The target was cob(I)yrinic acid a,c-diamide adenosyltransferase from Eubacteriales.

Target sequence: MNKGMIHIYCGNGKGKTTAAVGLCARFAGSGKNALFAYFLKGQNSSEIPSLQKLGVTIIKPVQPKKFIPYMNEWELAECKQAQRLCIREITDLLKTGEYGMLVLDEILDAVSLNIIEETDVLSIIKNYPDTEVVLTGRNPSPALADIADYISRIEPVRHPYEKGISARLGIEY

Starting nanobody, numbered sequentially: QVQLVESGGGLVQPGRSLRLSCAASGYDDDLDNMAWYRQAPGKQRELVASITEVRRAFYADSVKGRFTISRDNGKNTVYLQMNSLKPEDTAVYYCNVISTGYWGQGTQVTVSS

Computed backbone of the complex, before any changes:
């Protein structure tokens, strides 16, 4: 019996998604099935084609290309609906019993912004105890932190933003 | 805009077979995971089968061993081969590109004596 563990990659530094991607790739490389779900992001990320080639199931919301604070009420409702659809699809796929890992990228921020209900995340963890679950974002809630088996906090020590260098394809996105 | 068109449904006797097809258009190389769902009268829509871009397939327990999902990436088409059909398989079957919210109109499958 393989009880799944709960991982949190959190903090304000670069590397949270990269760590989750690396762990997911290792897991897929062992011949097991992984589900990698993105939240909040409206742009493509360069690792997605690589994960797909590894056979990783990708879930990503389809929503307006606008930052959430700048959305009107209609756009925000569409964003919430798209993000919550991803939760439903994750649950449908997990019901097959064939996935050993679930990555929820940026889920901690989606919860903090009330885009995703914390209870939905907790229910997934409770209902699929044999699945390895990976959560990323800036700060976990007390409830999520309390149930985590691994918490890794990534903080910036130095960053090229201070020298005016922008995000770069294949590095930050 | 992605459009999905299901076909192949019909009325069949228990124990018979049907093959469903779903053609996707407006989408070249970014169809991630494709799936078949079904919805029986008075019930919630449920996942039947899904398939990744690399043709790794997953099935609901109720259909394992009887149904086979497949895809032709060159034609952006997904198929569902349904063998040994039971009355419990009666439903409208929907094709879906997972995470996109794109659904077909559905095709009715009725399994009855």
């Amino acid at each position: 019996m393989n009880k799944g563990m709960i991982h949190i990659y959190c903090g304000n530094g670069k590397g949270k998604t990269t760590a989750a991607v690396g762990l997911c790739a290792r897991f897929a490389g062992s011949g097991k099935n992984a589900l990698f779900a993105y939240f909040l992001k409206g742009q493509n990320s360069s690792e997605i084609p690589s994960l797909q080639k590894l056979g990783v199931t990708i879930i990503k919301p389809v929503q307006p290309k606008k930052f959430i604070p700048y959305m009107n009420e209609w756009e925000l409702a569409e964003c919430k609906q798209a993000q919550r659809l991803c939760i439903r699809e994750i649950t449908d796929l997990l019901k097959t019993g064939e996935y050993g890992m679930l990555v929820l990228d940026e889920i901690l921020d989606a919860v903090s912004l009330n885009i995703i209900e914390e209870t939905d995340v907790l229910s997934i963890i409770k209902n699929y105890p044999d699945t390895e679950v990976v959560l990323t974002g800036r700060n976990p809630s007390p409830a999520l932190a309390d149930i985590a088996d691994y918490i890794s906090r990534i903080e910036p020590v130095r960053h090229p933003y201070e020298k005016g260098i922008s995000a770069r394809l294949g590095i930050e996105y | 805009q992605v459009q999905l068109v299901e076909s192949g449904g019909g009325l069949v006797q228990p124990g018979r077979s049907l093959r469903l097809s779903c053609a996707a258009s407006g989408y070249d190389d970014d169809l991630d995971n494709m799936a078949w769902y079904r919805q029986a009268p008075g019930k919630q829509r449920e996942l039947v089968a899904s398939i990744t871009e690399v043709r790794r397939a997953f099935y609901a327990d109720s259909v394992k061993g009887r149904f086979t999902i497949s895809r032709d990436n060159g034609k952006n088409t997904v198929y569902l081969q349904m063998n040994s059909l039971k009355p419990e398989d009666t439903a409208v079957y929907y094709c879906n590109v997972i995470s996109t919210g794109y659904w077909g109109q559905g095709t009715q499958v009725t399994v009855s004596s």

All structures and changes in binding were computed, and none was confirmed by measurement.

## Candidate 1: I98L and G101I

Both mutations lay in the binder's CDR3, where I98 rested against target E89 and G101 grazed target L85. Introducing the pair was predicted to weaken binding, and the starting design remained the running best. No reliable binding geometry emerged. Reshaping one side chain while adding another may have crowded the target helix, but the effects could not be separated.

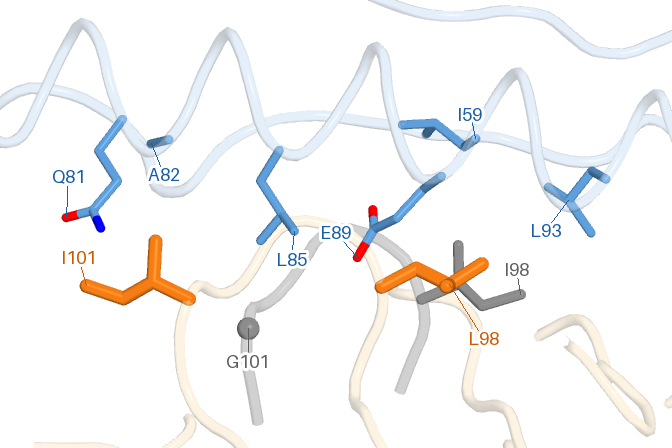
I98L and G101I near target I59, L85, E89 and L93, with old side chains gray, new ones orange and target residues blue. Each close-up shows one of several predicted models, with close polar atoms joined by dashes; the discussion ignores those that don't recur across predictions.

## Candidate 2: R56K

In CDR2, binder R56 hydrogen-bonded to target N33. The prediction for R56K was a large improvement, and it became the running best. Lysine kept the hydrogen bond and added contact with target G55. Its slimmer tip probably fitted beside that loop better than arginine's broad guanidinium group.

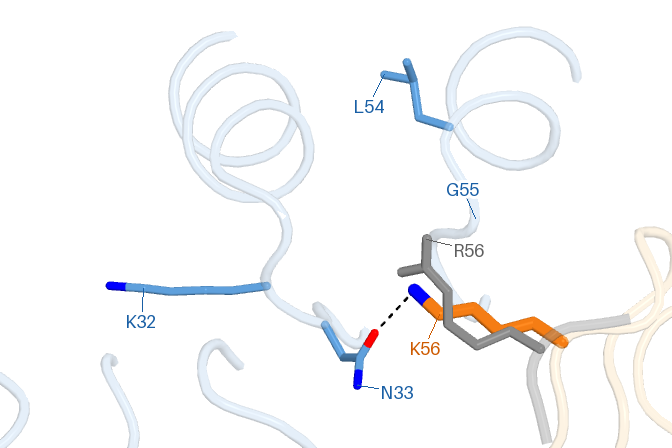
R56K with target K32, N33, L54 and G55.

## Candidate 3: D32R

Binder D32, in CDR1, hydrogen-bonded to target Q52. Per the model, D32R probably enhanced recognition of the target, and it was carried forward. Arginine gave up the hydrogen bond and only brushed target Q52 and K60, so the contacts did not explain the gain.

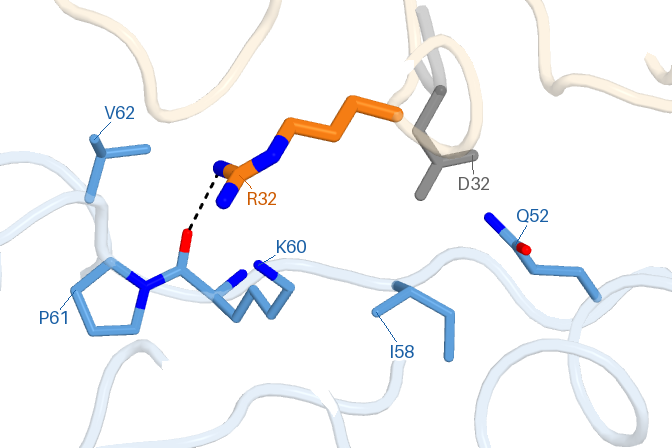
D32R with target Q52, I58, K60, P61 and V62.

## Candidate 4: N33R

The binder's own N33, in CDR1, hydrogen-bonded to the backbone of target I58, a strand residue. With N33R introduced, binding was expected to weaken sharply, and the mutation was dropped. The complex could not be modelled with confidence. Arginine was probably too long to replace a short amide lying against the strand.

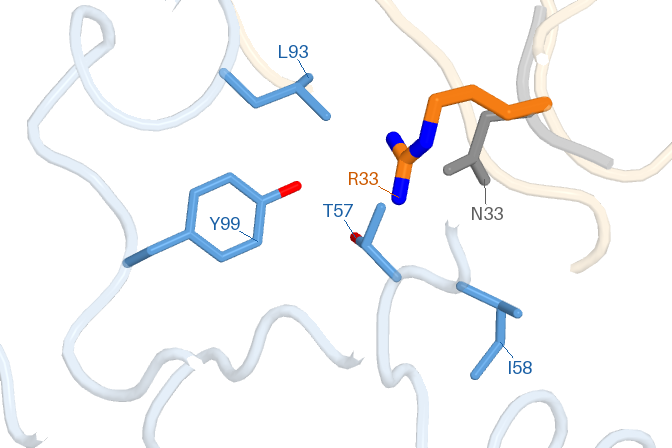
N33R laid onto the earlier design's pose, with target T57, I58, L93 and Y99.

## Candidate 5: S99N

Binder S99, in CDR3, hydrogen-bonded to the backbone of target K60 and, through its own backbone, to target E89. The computed outcome for S99N was a large impairment, so serine stayed. The candidate had no dependable placement on the target. A small hydroxyl may have suited this spot between loop and helix in a way the larger amide could not.

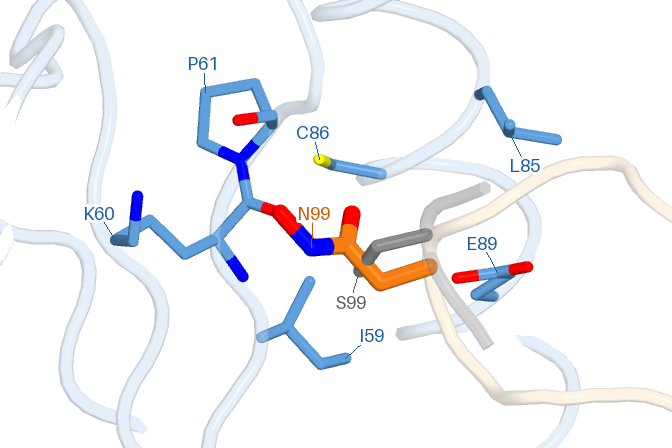
S99N with target I59, K60, P61, L85, C86 and E89.

## Candidate 6: K56H

Binder K56 hydrogen-bonded to target N33 and lay against target G55. Per the model, K56H probably impaired recognition severely, and lysine was retained. How the variant would sit remained uncertain. Histidine is shorter and usually neutral, so it plausibly lacked the reach or charge that both lysine and arginine had supplied.

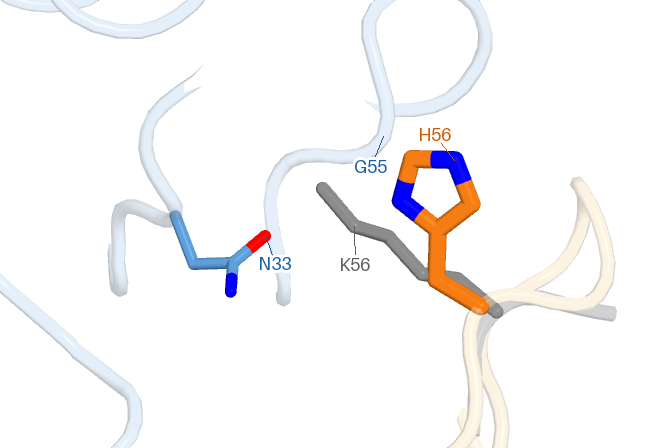
K56H with target N33 and G55.

## Candidate 7: F58N

In CDR2, binder F58 nestled against target N33, E98 and Y99. Introducing F58N was predicted to weaken binding greatly, leaving the running best unchanged. No trustworthy complex resulted. A small polar amide probably could not replace the broad nonpolar face that phenylalanine presented to these side chains.

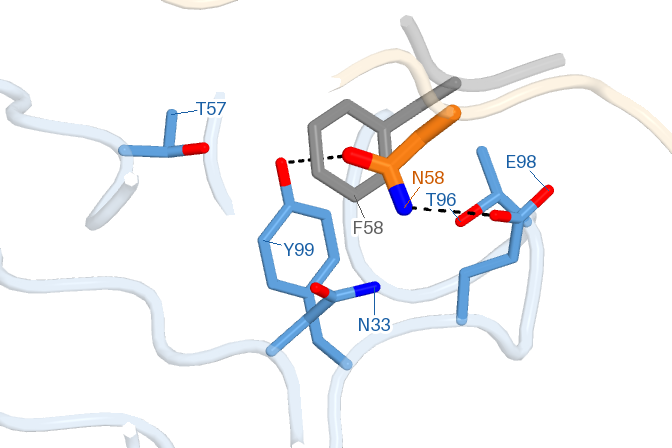
F58N with target N33, T57, T96, E98 and Y99.

## Candidate 8: I98V

Binder I98 leaned on E89 in the target helix. The prediction for I98V was a large impairment, and it was not kept. Valine still contacted E89, so the contacts alone did not account for the size of the loss. Removing a methylene group may have loosened a close fit.

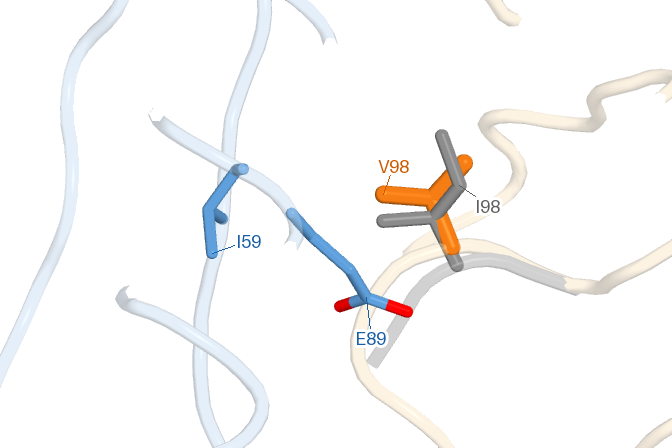
I98V with target I59 and E89.

## Candidate 9: Y59E

Binder Y59, in CDR2, hydrogen-bonded through its backbone to target E98. Per the model, Y59E probably impaired recognition severely, and tyrosine stayed. The variant could not be placed reliably. Although glutamate has the same backbone, it brought negative charge near E98 and removed a ring that may have supported the local binder structure.

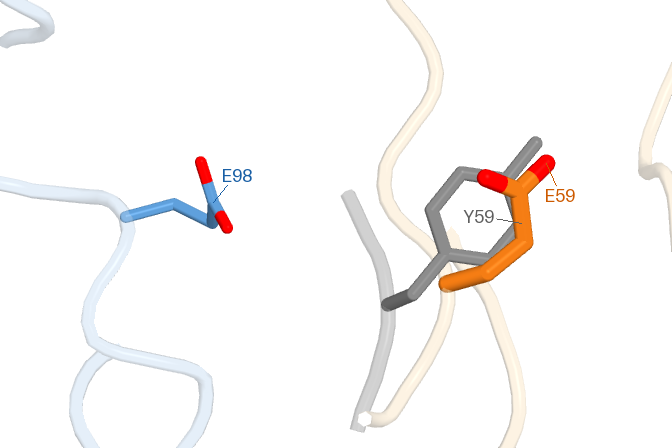
Y59E with target E98.

## Candidate 10: R32Y and F58I

Binder R32 lightly touched target Q52 and K60, while binder F58 lay against target N33, E98 and Y99. Introducing R32Y with F58I was expected to weaken binding sharply, and neither was retained.

Y32 only grazed Q52. Binder I58 contacted target T96, E98 and Y99 but not N33. The backbone bond from binder Y59 to E98 and the contact of binder I98 with E89 were also lost. This suggested a wider shift of the interface, attributable to neither mutation alone.

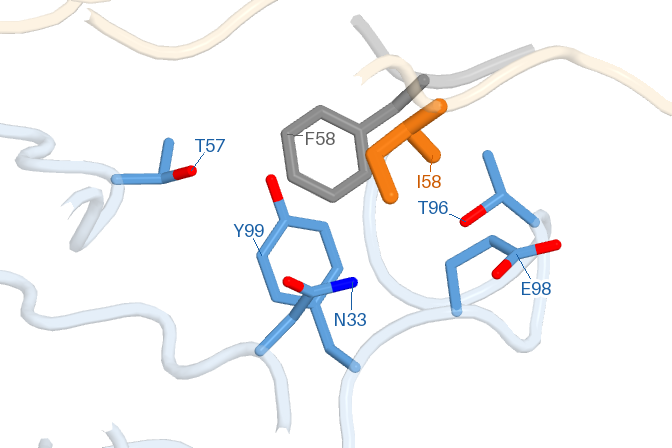
F58I with target N33, T57, T96, E98 and Y99.

## Candidate 11: S99G

Binder S99 linked the backbone of target K60 with target E89. The computed outcome for S99G was a large impairment, and the running best stood. No credible bound arrangement was found. Glycine removed the hydroxyl and probably made CDR3 more flexible. Together with S99N, this suggested that both serine's size and its hydrogen bonding mattered.

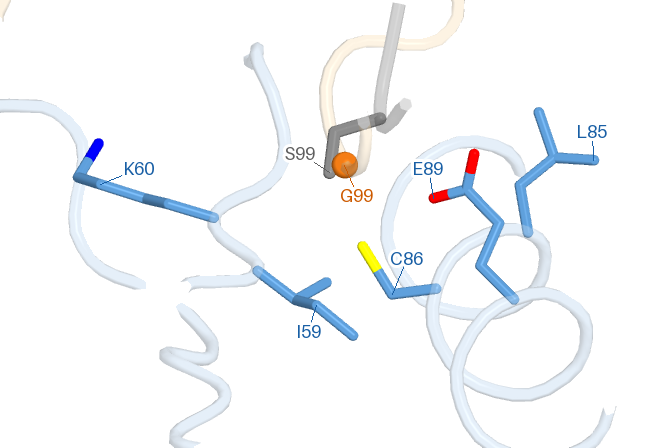
S99G with target I59, K60, L85, C86 and E89.

## Candidate 12: T100E

Binder T100, in CDR3, made marginal contact with target V62, L85 and E89. Per the model, T100E probably impaired recognition, and it was set aside. Glutamate only brushed E89. Elsewhere, binder E53 gained contact with target Q52, while binder Y59 lost its backbone bond to E98. A carboxylate was probably ill suited to a site bordered by nonpolar residues and another acid.

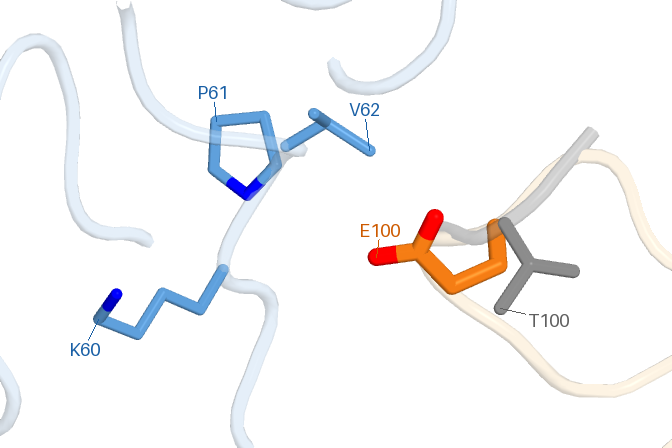
T100E with target K60, P61 and V62.

## Candidate 13: T52N

In CDR2, binder T52 made only slight contact with target T57. Introducing T52N was predicted to improve binding, and the candidate became the running best. Asparagine formed a hydrogen bond to the backbone of target G55. Its amide extends farther than threonine's hydroxyl, which probably brought this loop within reach.

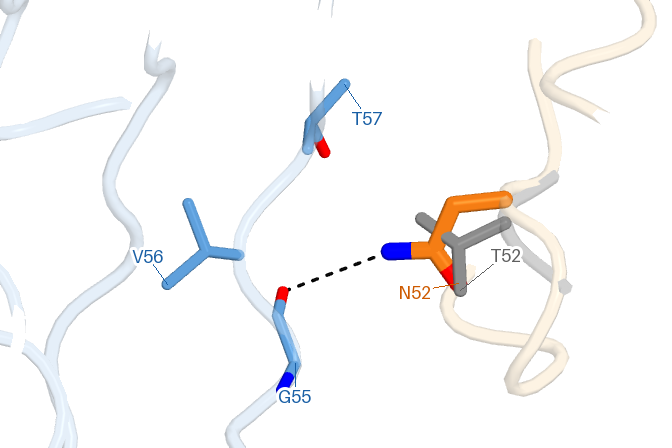
T52N with target G55, V56 and T57.

## Candidate 14: N33D and F58L

Binder N33 bonded to the backbone of target I58, and binder F58 rested on target N33, E98 and Y99. The prediction for N33D with F58L was a large impairment, so both were discarded. The bound geometry was uncertain. Aspartate lacks asparagine's hydrogen-bond donor and leucine lacks a flat ring, so either change could have contributed.

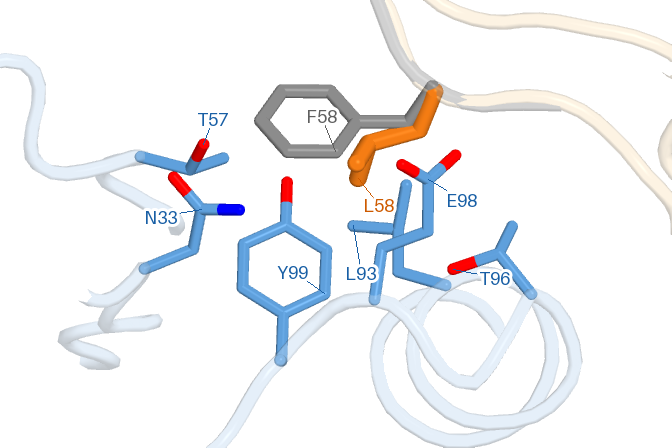
F58L laid onto the earlier design's pose, with target N33, T57, L93, T96, E98 and Y99.

## Candidate 15: E53S and T100V

Binder E53, in CDR2, lay against target Q52 and hydrogen-bonded to it, while binder T100 skimmed target V62, L85 and E89. Per the model, E53S with T100V probably enhanced recognition, and both were carried forward.

The new side chains made little contact: S53 grazed Q52, and V100 grazed V62 and L85. Elsewhere, binder R32 gained a hydrogen bond to the backbone of target K60, binder N52 settled against target T57, and binder I98 reached target L93. The pair may have let the loops seat more closely, with valine suiting its nonpolar neighbors, but neither mutation was tested alone.

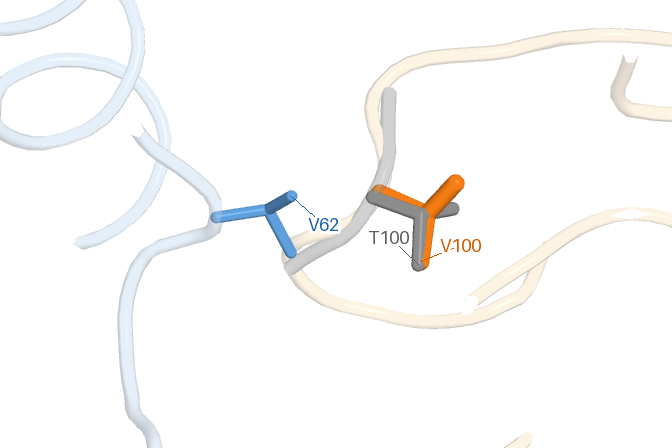
T100V with target V62.

## Candidate 16: Y59L

Binder Y59 held target E98 through a backbone hydrogen bond. With Y59L introduced, binding was expected to weaken, and tyrosine was kept. Leucine preserved that bond, and binder V54 gained contact with target G55, so the contacts did not explain the decline. As with Y59E, losing the ring may have removed local structural support, although leucine avoided the added charge.

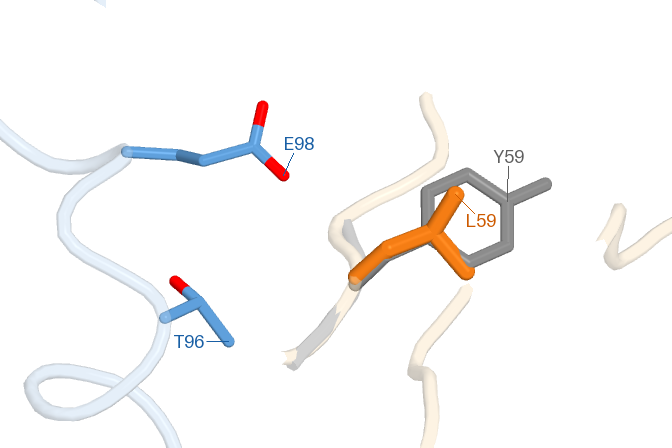
Y59L with target T96 and E98.

## Candidate 17: N33D and F58H

Binder N33 hydrogen-bonded to the backbone of target I58, and binder F58 covered target N33, E98 and Y99. The computed outcome for N33D with F58H was a large impairment, and neither was adopted.

D33 lost the backbone bond and only brushed target T57 and I58. H58 contacted E98 and Y99 and hydrogen-bonded to Y99, but no longer lay against target N33. Binder L31 gained a backbone bond to target Q52, whereas binder N52 lost its hydrogen bond and packing with target T57, and binder I98 left target L93. The new bonds apparently did not offset these losses, which could not be assigned to one mutation.

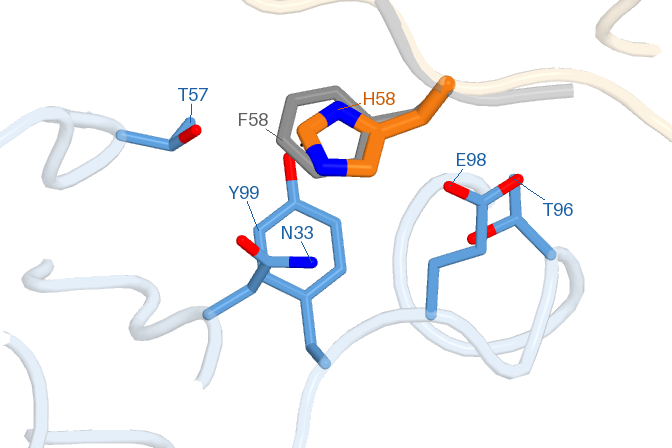
F58H with target N33, T57, T96, E98 and Y99.

## Final design and target preferences

The overall best was candidate 15, which carried D32R, T52N, E53S, R56K and T100V. It was predicted to bind far better than the starting design, with a confidently modelled interface.

Final sequence: QVQLVESGGGLVQPGRSLRLSCAASGYDDDLRNMAWYRQAPGKQRELVASINSVRKAFYADSVKGRFTISRDNGKNTVYLQMNSLKPEDTAVYYCNVISVGYWGQGTQVTVSS

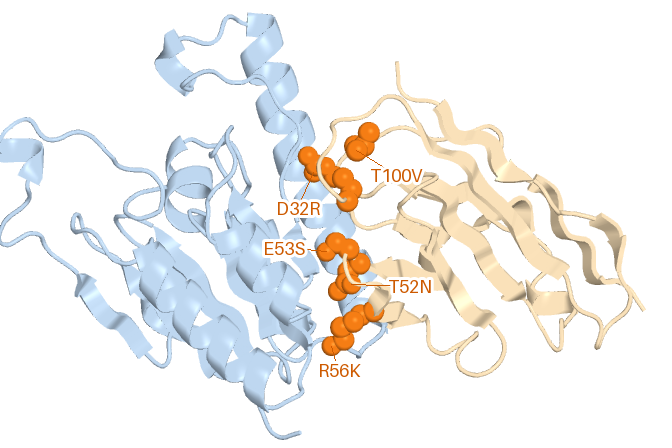
The whole final complex, with the target pale blue, the binder pale orange and side chains that differ from the start as orange spheres.

The predictions favored short amides facing the target's G55 to I58 segment: binder N33 bonded to the I58 backbone, and binder N52 to the G55 backbone and T57. Lysine was preferred at binder position 56, reaching target N33 and G55. Phenylalanine at 58 covered target N33, E98 and Y99, and tyrosine was favored at 59 even though its bond to E98 came from the backbone. Arginine at 32 bonded to the target K60 backbone, despite lying near that residue's like charge.

Along the target helix, the predictions favored isoleucine at binder position 98, against E89 and L93, and serine at 99, which in the final design bonded to E89 through both backbone and side chain. S53 and V100 were supported only as a pair. Unmutated framework residues completed the interface: binder Y37 at target D92, L47 at D92 and L93, and K64 at T96 and E98.

The predictions disfavored arginine at binder position 33, histidine at 56, asparagine at 58, leucine at 59, valine at 98, a larger or absent side chain at 99, and glutamate at 59 or 100, near the target's own acids. Every paired change that replaced N33 or F58 also fared much worse.